Designing a minibinder against a metallo-beta-lactamase domain-containing protein

The target is a metallo-beta-lactamase domain-containing protein from the SAR116 cluster.

Target sequence: MAVKNSMARQGQLSWLKLQHPGGCYGYRIDAGGKRFCYLTDNEYDQGQFAQLVDFTAGADLVIWDGMFTNDEQASKAGWGHSSIEQGIDFYQNTDIKRLMITHHAPFRHDDMLAKLEKKLPQGMIFAKDQLRIML

Starting binder sequence: NEEERRLFQEFVIYLLFEIANALEEYPDAKIDLVIGQKGGKLYGEVKSSNKEVEKELRRAIEEFLKEHQ

The two are predicted to dock like this:
């Protein structure tokens, strides 16, 4: 992965291999006293928990791949994506300040997202058709 | 496709660096960044409670798009 460094960039980029067909990396940015993590294209399982907790420790924002619900994920094993409920569980068991769920399945309409959004803990939010970052 | 996904990822990472650096200078700034990709073409829009942060981030978006599209 090539990150453009022609500007006076001050910070660190770290990465972690994720579970995704063909391979994929999650990224962590430590800059300006902030920590942001981008963890899309990951098929999360409990075996990753300790590693991801260490990677995301103290993060101000984590972007999480919530393509499926848990029920949907049972039939989508090997697709390389995580569930919304896994993101909620991860957020509730870590010190992350904010977790944003993105990469929703194409079949998930806005009214379904609105219903699921009402169940989100404080500090979590859905990104929808676009990646929207509010800080 | 894979090339488009890689470019979008690079865009996100680049802008997260810019956001972090802007917040170091202006810690109280609020930032609302929208980025996406349609037909292989990246786009981004930003608003901020701080005019200098908004200007800096808008310039960063424009520079990335100019260099990669």
């Amino acid at each position: 992965m090539a990150v453009k460094n022609s500007m006076a960039r001050q910070g660190q980029l770290s990465w972690l291999k994720l579970q995704h067909p063909g391979g994929c990396y999650g990224y962590r940015i430590d800059a300006g006293g902030k920590r942001f993590c981008y963890l899309t294209d990951n098929e999360y399982d409990q075996g990753q928990f300790a590693q991801l907790v260490d990677f995301t420790a103290g993060a101000d924002l984590v972007i999480w791949d919530g393509m499926f619900t848990n029920d949907e994920q049972a039939s989508k094993a090997g697709w390389g994506h995580s569930s919304i409920e896994q993101g909620i569980d991860f957020y509730q068991n870590t010190d992350i300040k904010r977790l944003m769920i993105t990469h929703h399945a194409p079949f998930r309409h806005d009214d379904m997202l609105a219903k699921l959004e009402k169940k989100l803990p404080q500090g979590m939010i859905f990104a929808k058709d676009q990646l929207r970052i509010m800080l | 496709n894979e090339e488009e996904r890689r470019l979008f990822q690079e865009f996100v990472i680049y802008l997260l660096f810019e956001i972090a650096n802007a917040l170091e200078e202006y810690p109280d700034a609020k930032i609302d960044l929208v980025i996406g990709q349609k037909g292989g073409k990246l786009y981004g829009e930003v608003k901020s409670s701080n005019k200098e942060v908004e200007k800096e981030l808008r310039r960063a978006i424009e520079e990335f798009l100019k260099e990669h599209q």

All structures and outcomes described here are computed predictions, and none has been measured.

1. What does isoleucine in place of Val34 do on the binder's first strand, where valine rests against the target's Gln130 and Arg132? Predicted affinity is essentially unchanged. Isoleucine meets the same residues, so its extra carbon seems to add little. The starting design remains the template, the best design so far and the basis of the next mutant.

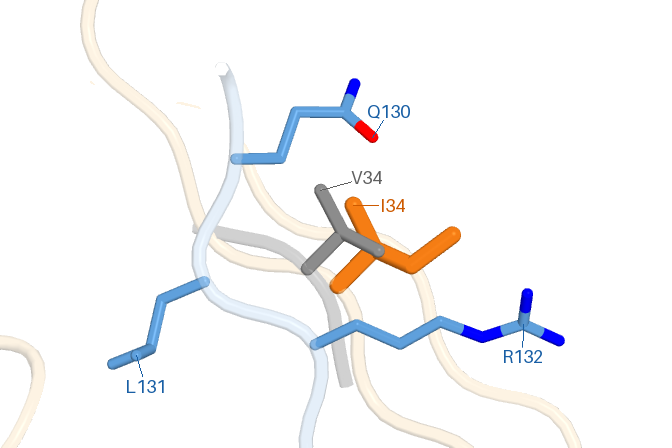
Isoleucine (orange) in place of Val34 (gray), with the target's Gln130, Leu131 and Arg132 in blue. Dashes in these pictures mark polar contacts in a single prediction; a bond that most other predictions lack is treated as absent in the text.

2. Val12, on the binder's first helix, touches the target's Tyr38 and Leu131. How does tryptophan in place of Val12 fare? It comes out behind in the prediction, and valine stays. The ring keeps those partners and reaches the target's Ile63, Met100 and Ile133, but binder residues Gln9, Leu33 and Ile35 lose packing contacts. Its bulk probably pushes neighbouring parts of the interface apart.

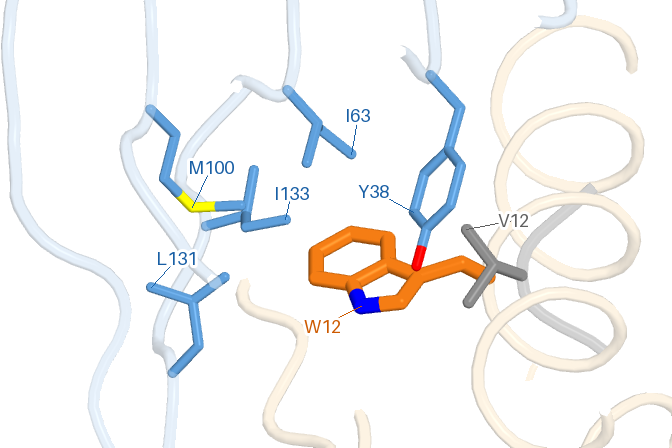
Tryptophan in place of Val12, with the target's Tyr38, Ile63, Met100, Leu131 and Ile133.

3. What about phenylalanine in place of Glu10, a first-helix residue with no lasting target contact? Predicted binding stays level, and the template stands. Phenylalanine finds no consistent partner either, which may be why it adds nothing. The binder's Gln9, Ile13 and Phe17 lose some packing at no evident cost.

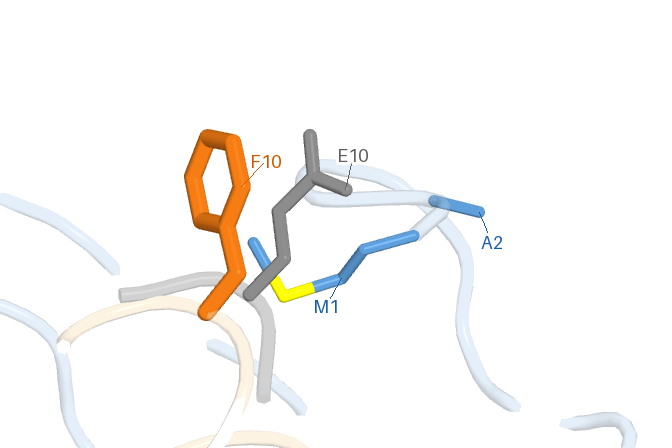
Phenylalanine in place of Glu10, with the target's Met1 and Ala2.

4. Early in the same helix, Arg5 forms a salt bridge with the target's Asp41. What follows from histidine in place of Arg5? The mutant is expected to bind about as well, and arginine is retained. Histidine lies against Asp41 and hydrogen-bonds to it, perhaps compensating for the salt bridge, although the binder's Gln9 and Ile13 lose some packing.

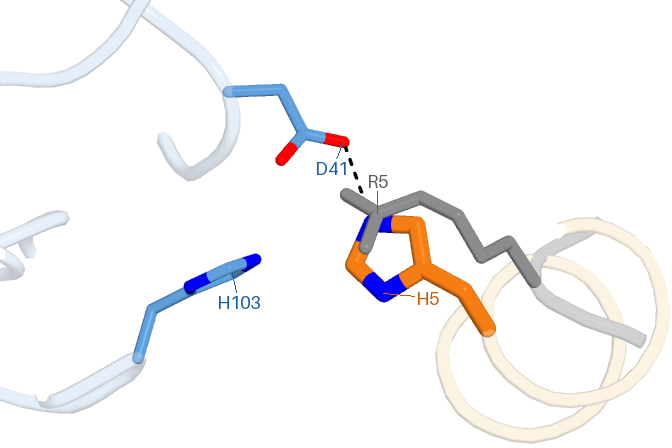
Histidine in place of Arg5, with the target's Asp41 and His103.

5. Further along the helix, Ala20 sits against the target's Ala31 and Lys34. What happens with glycine in place of Ala20? Predicted affinity rises, and this mutant becomes the template. Glycine only grazes the target's Ala31, Gly32 and Phe36. It usually destabilizes a helix, but removing the methyl group here may let the helix settle closer to the target.

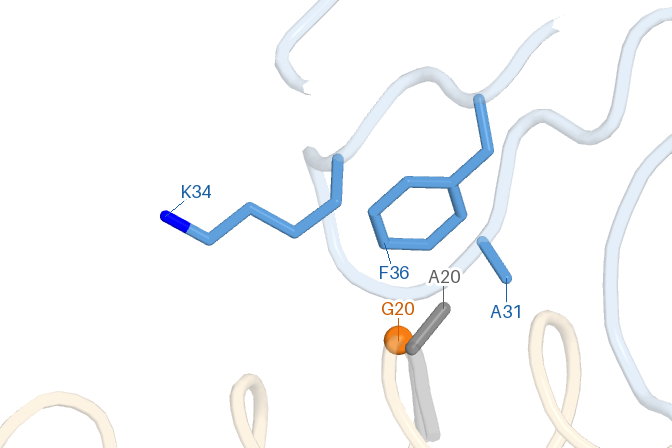
Glycine in place of Ala20, with the target's Ala31, Lys34 and Phe36.

6. Does valine in place of Ile13 matter, where the first helix meets the target's Tyr27 and Ile29? The prediction hardly moves, so isoleucine stays. Valine reaches both partners, while the binder's Arg5 gains contact with the target's His103. The smaller branched side chain apparently covers this patch adequately.

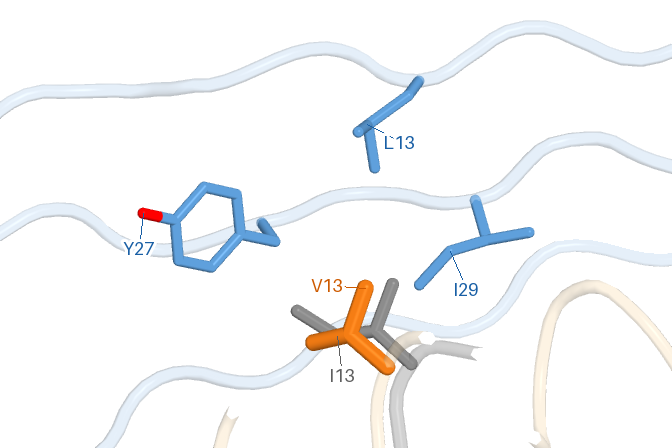
Valine in place of Ile13, with the target's Leu13, Tyr27 and Ile29.

7. Near the end of that helix, Glu24 leans on Gly32 in a target loop. What comes of valine in place of Glu24? Expected binding is similar, and the template is unchanged. Valine just brushes the target's Gln10 and Gly32, suggesting a peripheral position. Elsewhere, binder Leu16 gains contact with target Ile133, and binder Ile35 loses its packing against target Leu131.

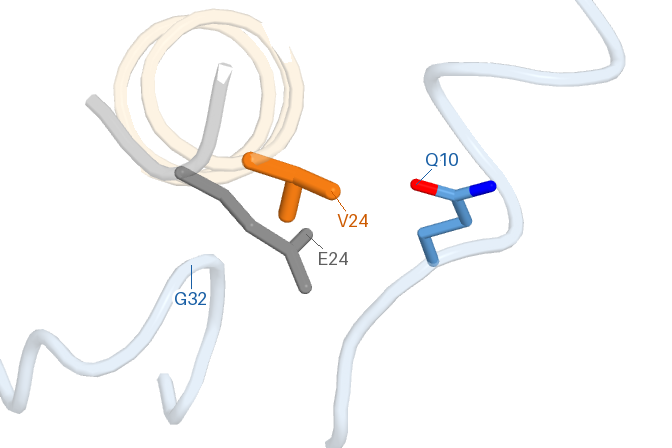
Valine in place of Glu24, with the target's Gln10 and Gly32.

8. Asn21, on the first helix, touches the target's Gln10 and hydrogen-bonds to its backbone. How does threonine in place of Asn21 compare? The two are about even in the prediction, and asparagine remains. Threonine lies against the target's Arg9 instead, so the hydrogen bond to this loop appears dispensable.

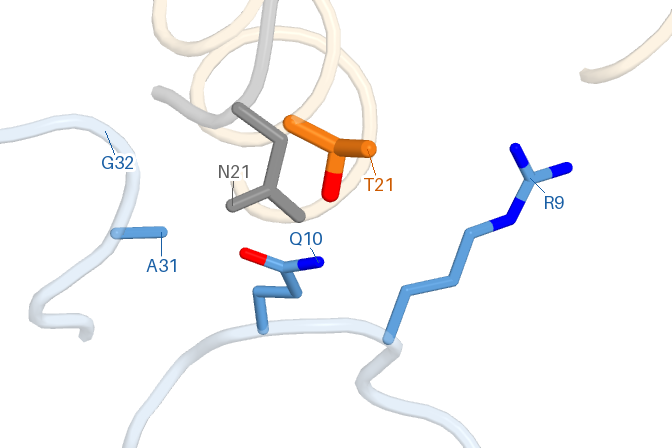
Threonine in place of Asn21, with the target's Arg9, Gln10, Ala31 and Gly32.

9. What should we expect from serine in place of Gln9, a first-helix residue lying against the target's Tyr27 and Tyr38? Predicted affinity holds steady, and glutamine is kept. Serine gives up Tyr27 but hydrogen-bonds to Tyr38, and among other shifts the binder's Arg5 gains a hydrogen bond to the target's His103. The gains and losses may cancel.

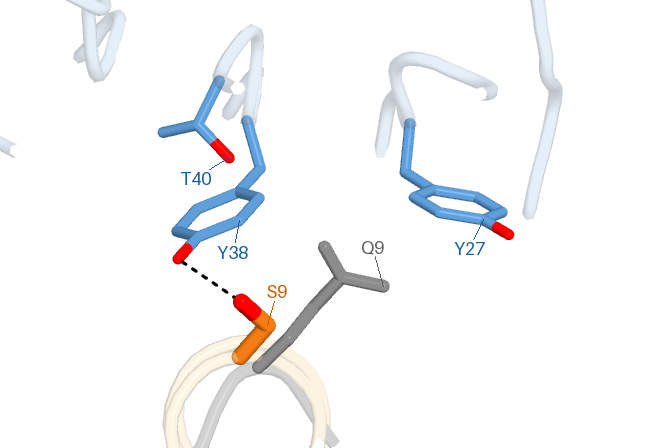
Serine in place of Gln9, with the target's Tyr27, Tyr38 and Thr40.

10. Leu16, midway along the first helix, contacts the target's Phe36. What does lysine in place of Leu16 do? Predicted affinity falls sharply, and leucine stays. The mutant cannot be placed reliably on the target, so its contacts are unknown. A likely explanation is the cost of burying a charge against a hydrophobic surface.

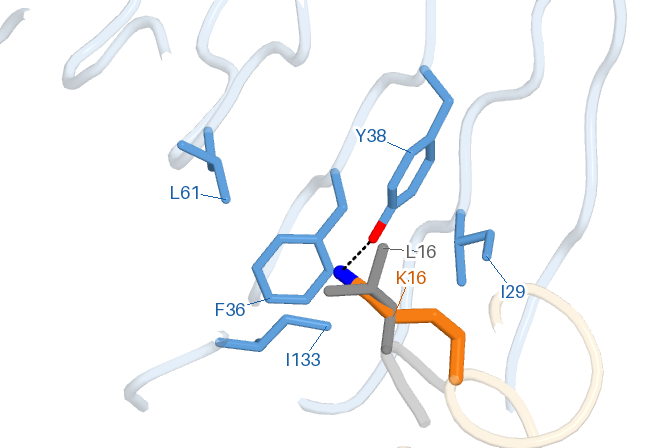
Lysine in place of Leu16, with the target's Ile29, Phe36, Tyr38, Leu61 and Ile133.

11. And phenylalanine in place of Leu23, where the first helix touches the target's Lys34? This substitution is predicted to boost binding and joins Gly20 in the template. The ring keeps Lys34 and also reaches the target's Leu135, plausibly covering more hydrophobic surface. Meanwhile, binder Arg5 gains a hydrogen bond to target His103, and binder Ile35 loses its packing against target Leu131.

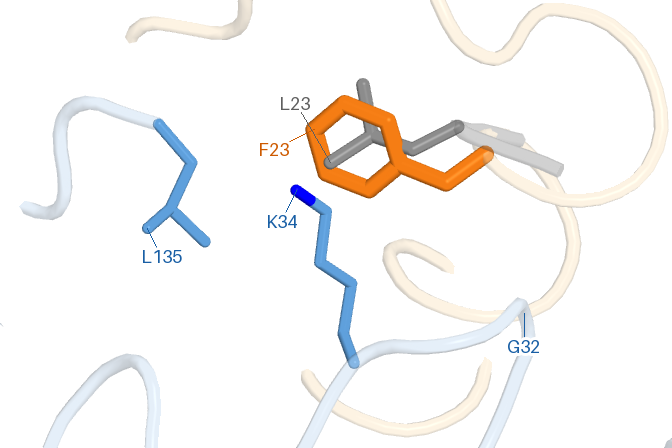
Phenylalanine in place of Leu23, with the target's Gly32, Lys34 and Leu135.

12. On the binder's second helix, Glu56 has no regular target partner. Does glutamine in place of Glu56 make a difference? Predicted binding is much the same, so the template stands. Glutamine also stays clear of the target, and the charge here seems unimportant to the interface.

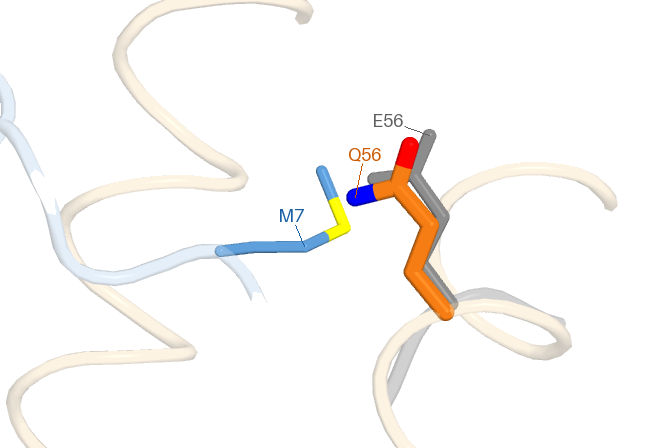
Glutamine in place of Glu56, with the target's Met7.

13. Back where the first helix meets the target's Gly32, what does serine in place of Glu24 bring? The mutant draws level in the prediction, and glutamate remains. Like valine, serine only skims the target's Gln10 and Gly32, again suggesting that little depends on this side chain.

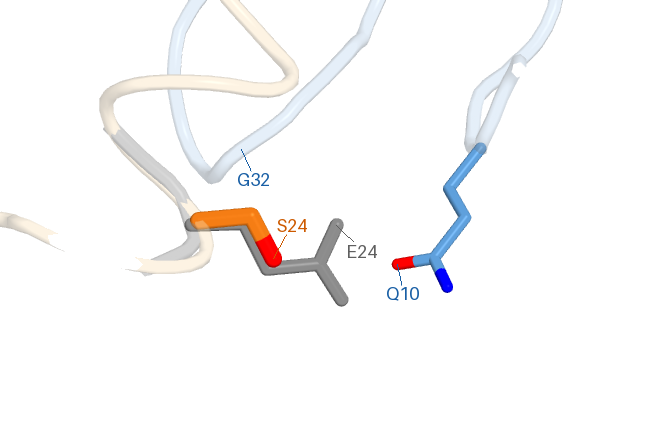
Serine in place of Glu24, with the target's Gln10 and Gly32.

14. Leu33, on the binder's first strand, meets the target's Ile133 through both packing and a backbone hydrogen bond. How does tyrosine in place of Leu33 fare? The mutant is expected to be a weaker binder and is set aside. Tyrosine keeps both interactions, and binder Ile35 regains its packing against target Leu131, so the contacts do not explain the decline. The larger, more polar ring may fit less comfortably.

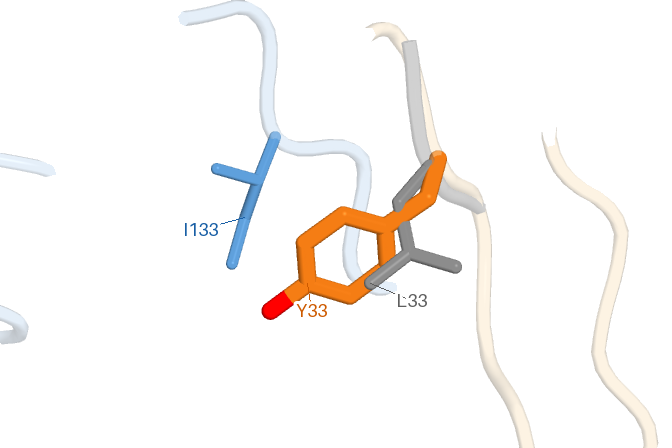
Tyrosine in place of Leu33, with the target's Ile133.

15. What happens with leucine in place of Ile19, a first-helix residue resting on the target's Phe36? The mutant comes out ahead in the prediction and becomes the template. Leucine touches the same ring, while binder Leu33 loses its packing against target Ile133, so the contacts offer no clear reason. Leucine's different branching, or its greater preference for helices, may help.

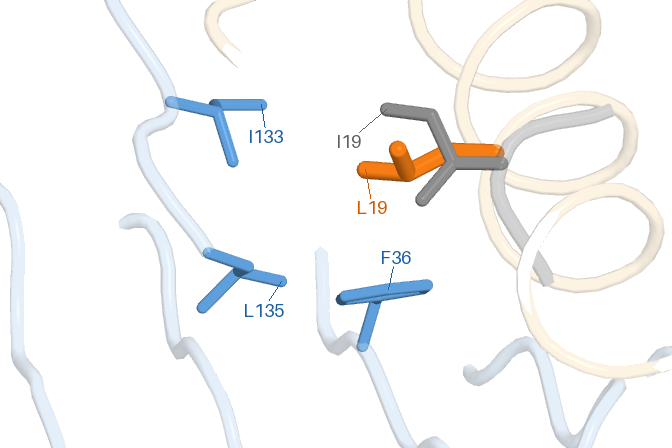
Leucine in place of Ile19, with the target's Phe36, Ile133 and Leu135.

16. What of phenylalanine in place of Val34, the binder strand residue beside the target's Gln130 and Arg132? It is predicted to diminish binding, and valine stays. Phenylalanine keeps both partners, and the binder's Asp32 and Tyr43 even gain packing, leaving the loss unexplained by contacts. Since isoleucine is tolerated, this position may prefer compact, beta-branched side chains, which suit strands.

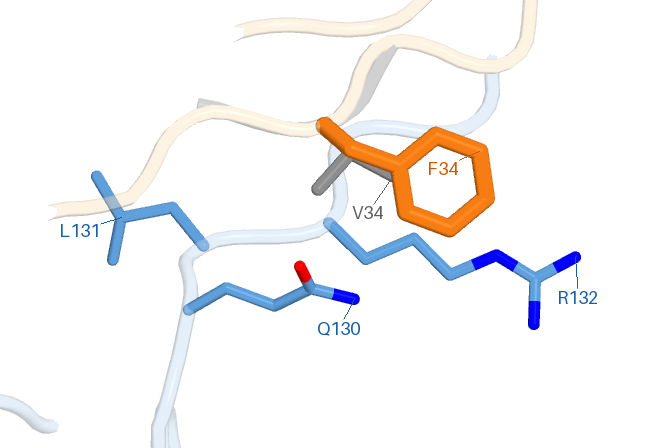
Phenylalanine in place of Val34, with the target's Gln130, Leu131 and Arg132.

The best design carries leucine in place of Ile19, glycine in place of Ala20 and phenylalanine in place of Leu23. It comes out far ahead of the starting design in the prediction, and its interface is modelled with confidence.

Final binder sequence: NEEERRLFQEFVIYLLFELGNAFEEYPDAKIDLVIGQKGGKLYGEVKSSNKEVEKELRRAIEEFLKEHQ

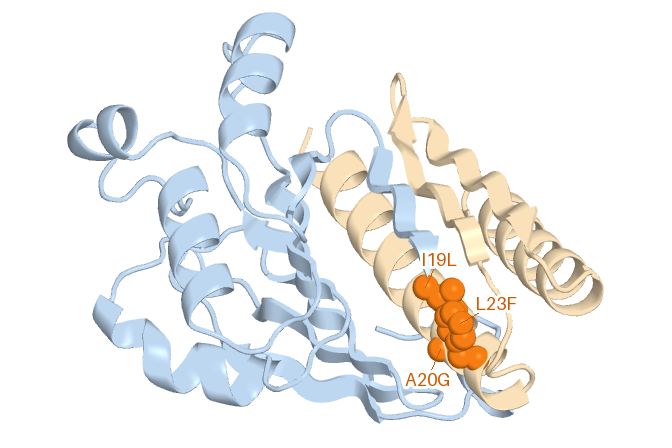
The final complex, with the target pale blue, the binder pale orange and the side chains that differ from the start as orange spheres.

What, then, does this target want? The predictions favor a helix that lays a hydrophobic face across the target's strands. The binder's Phe8, Val12, Ile13, Leu16 and Phe17 cover a surface that includes the target's Tyr27, Ile29, Phe36, Tyr38 and Leu131. Further along the helix, the preferred residues are leucine at 19 against target Phe36, glycine at 20, and phenylalanine at 23 reaching target Lys34 and Leu135.

Alongside, the binder's Ile31, Leu33 and Ile35 pair backbone to backbone with the target's Leu135, Ile133 and Leu131, with valine or isoleucine suiting binder position 34. Salt bridges link the binder's Arg5, Glu18 and Asp32 to the target's Asp41, Arg9 and Arg132, respectively, although histidine serves about as well at 5.

The substitutions tried at binder positions 9, 10, 13, 21, 24 and 56 make little predicted difference. The predictions disfavor tryptophan at 12, tyrosine at 33, phenylalanine at 34 and, most strongly, lysine at 16 in the middle of the hydrophobic face.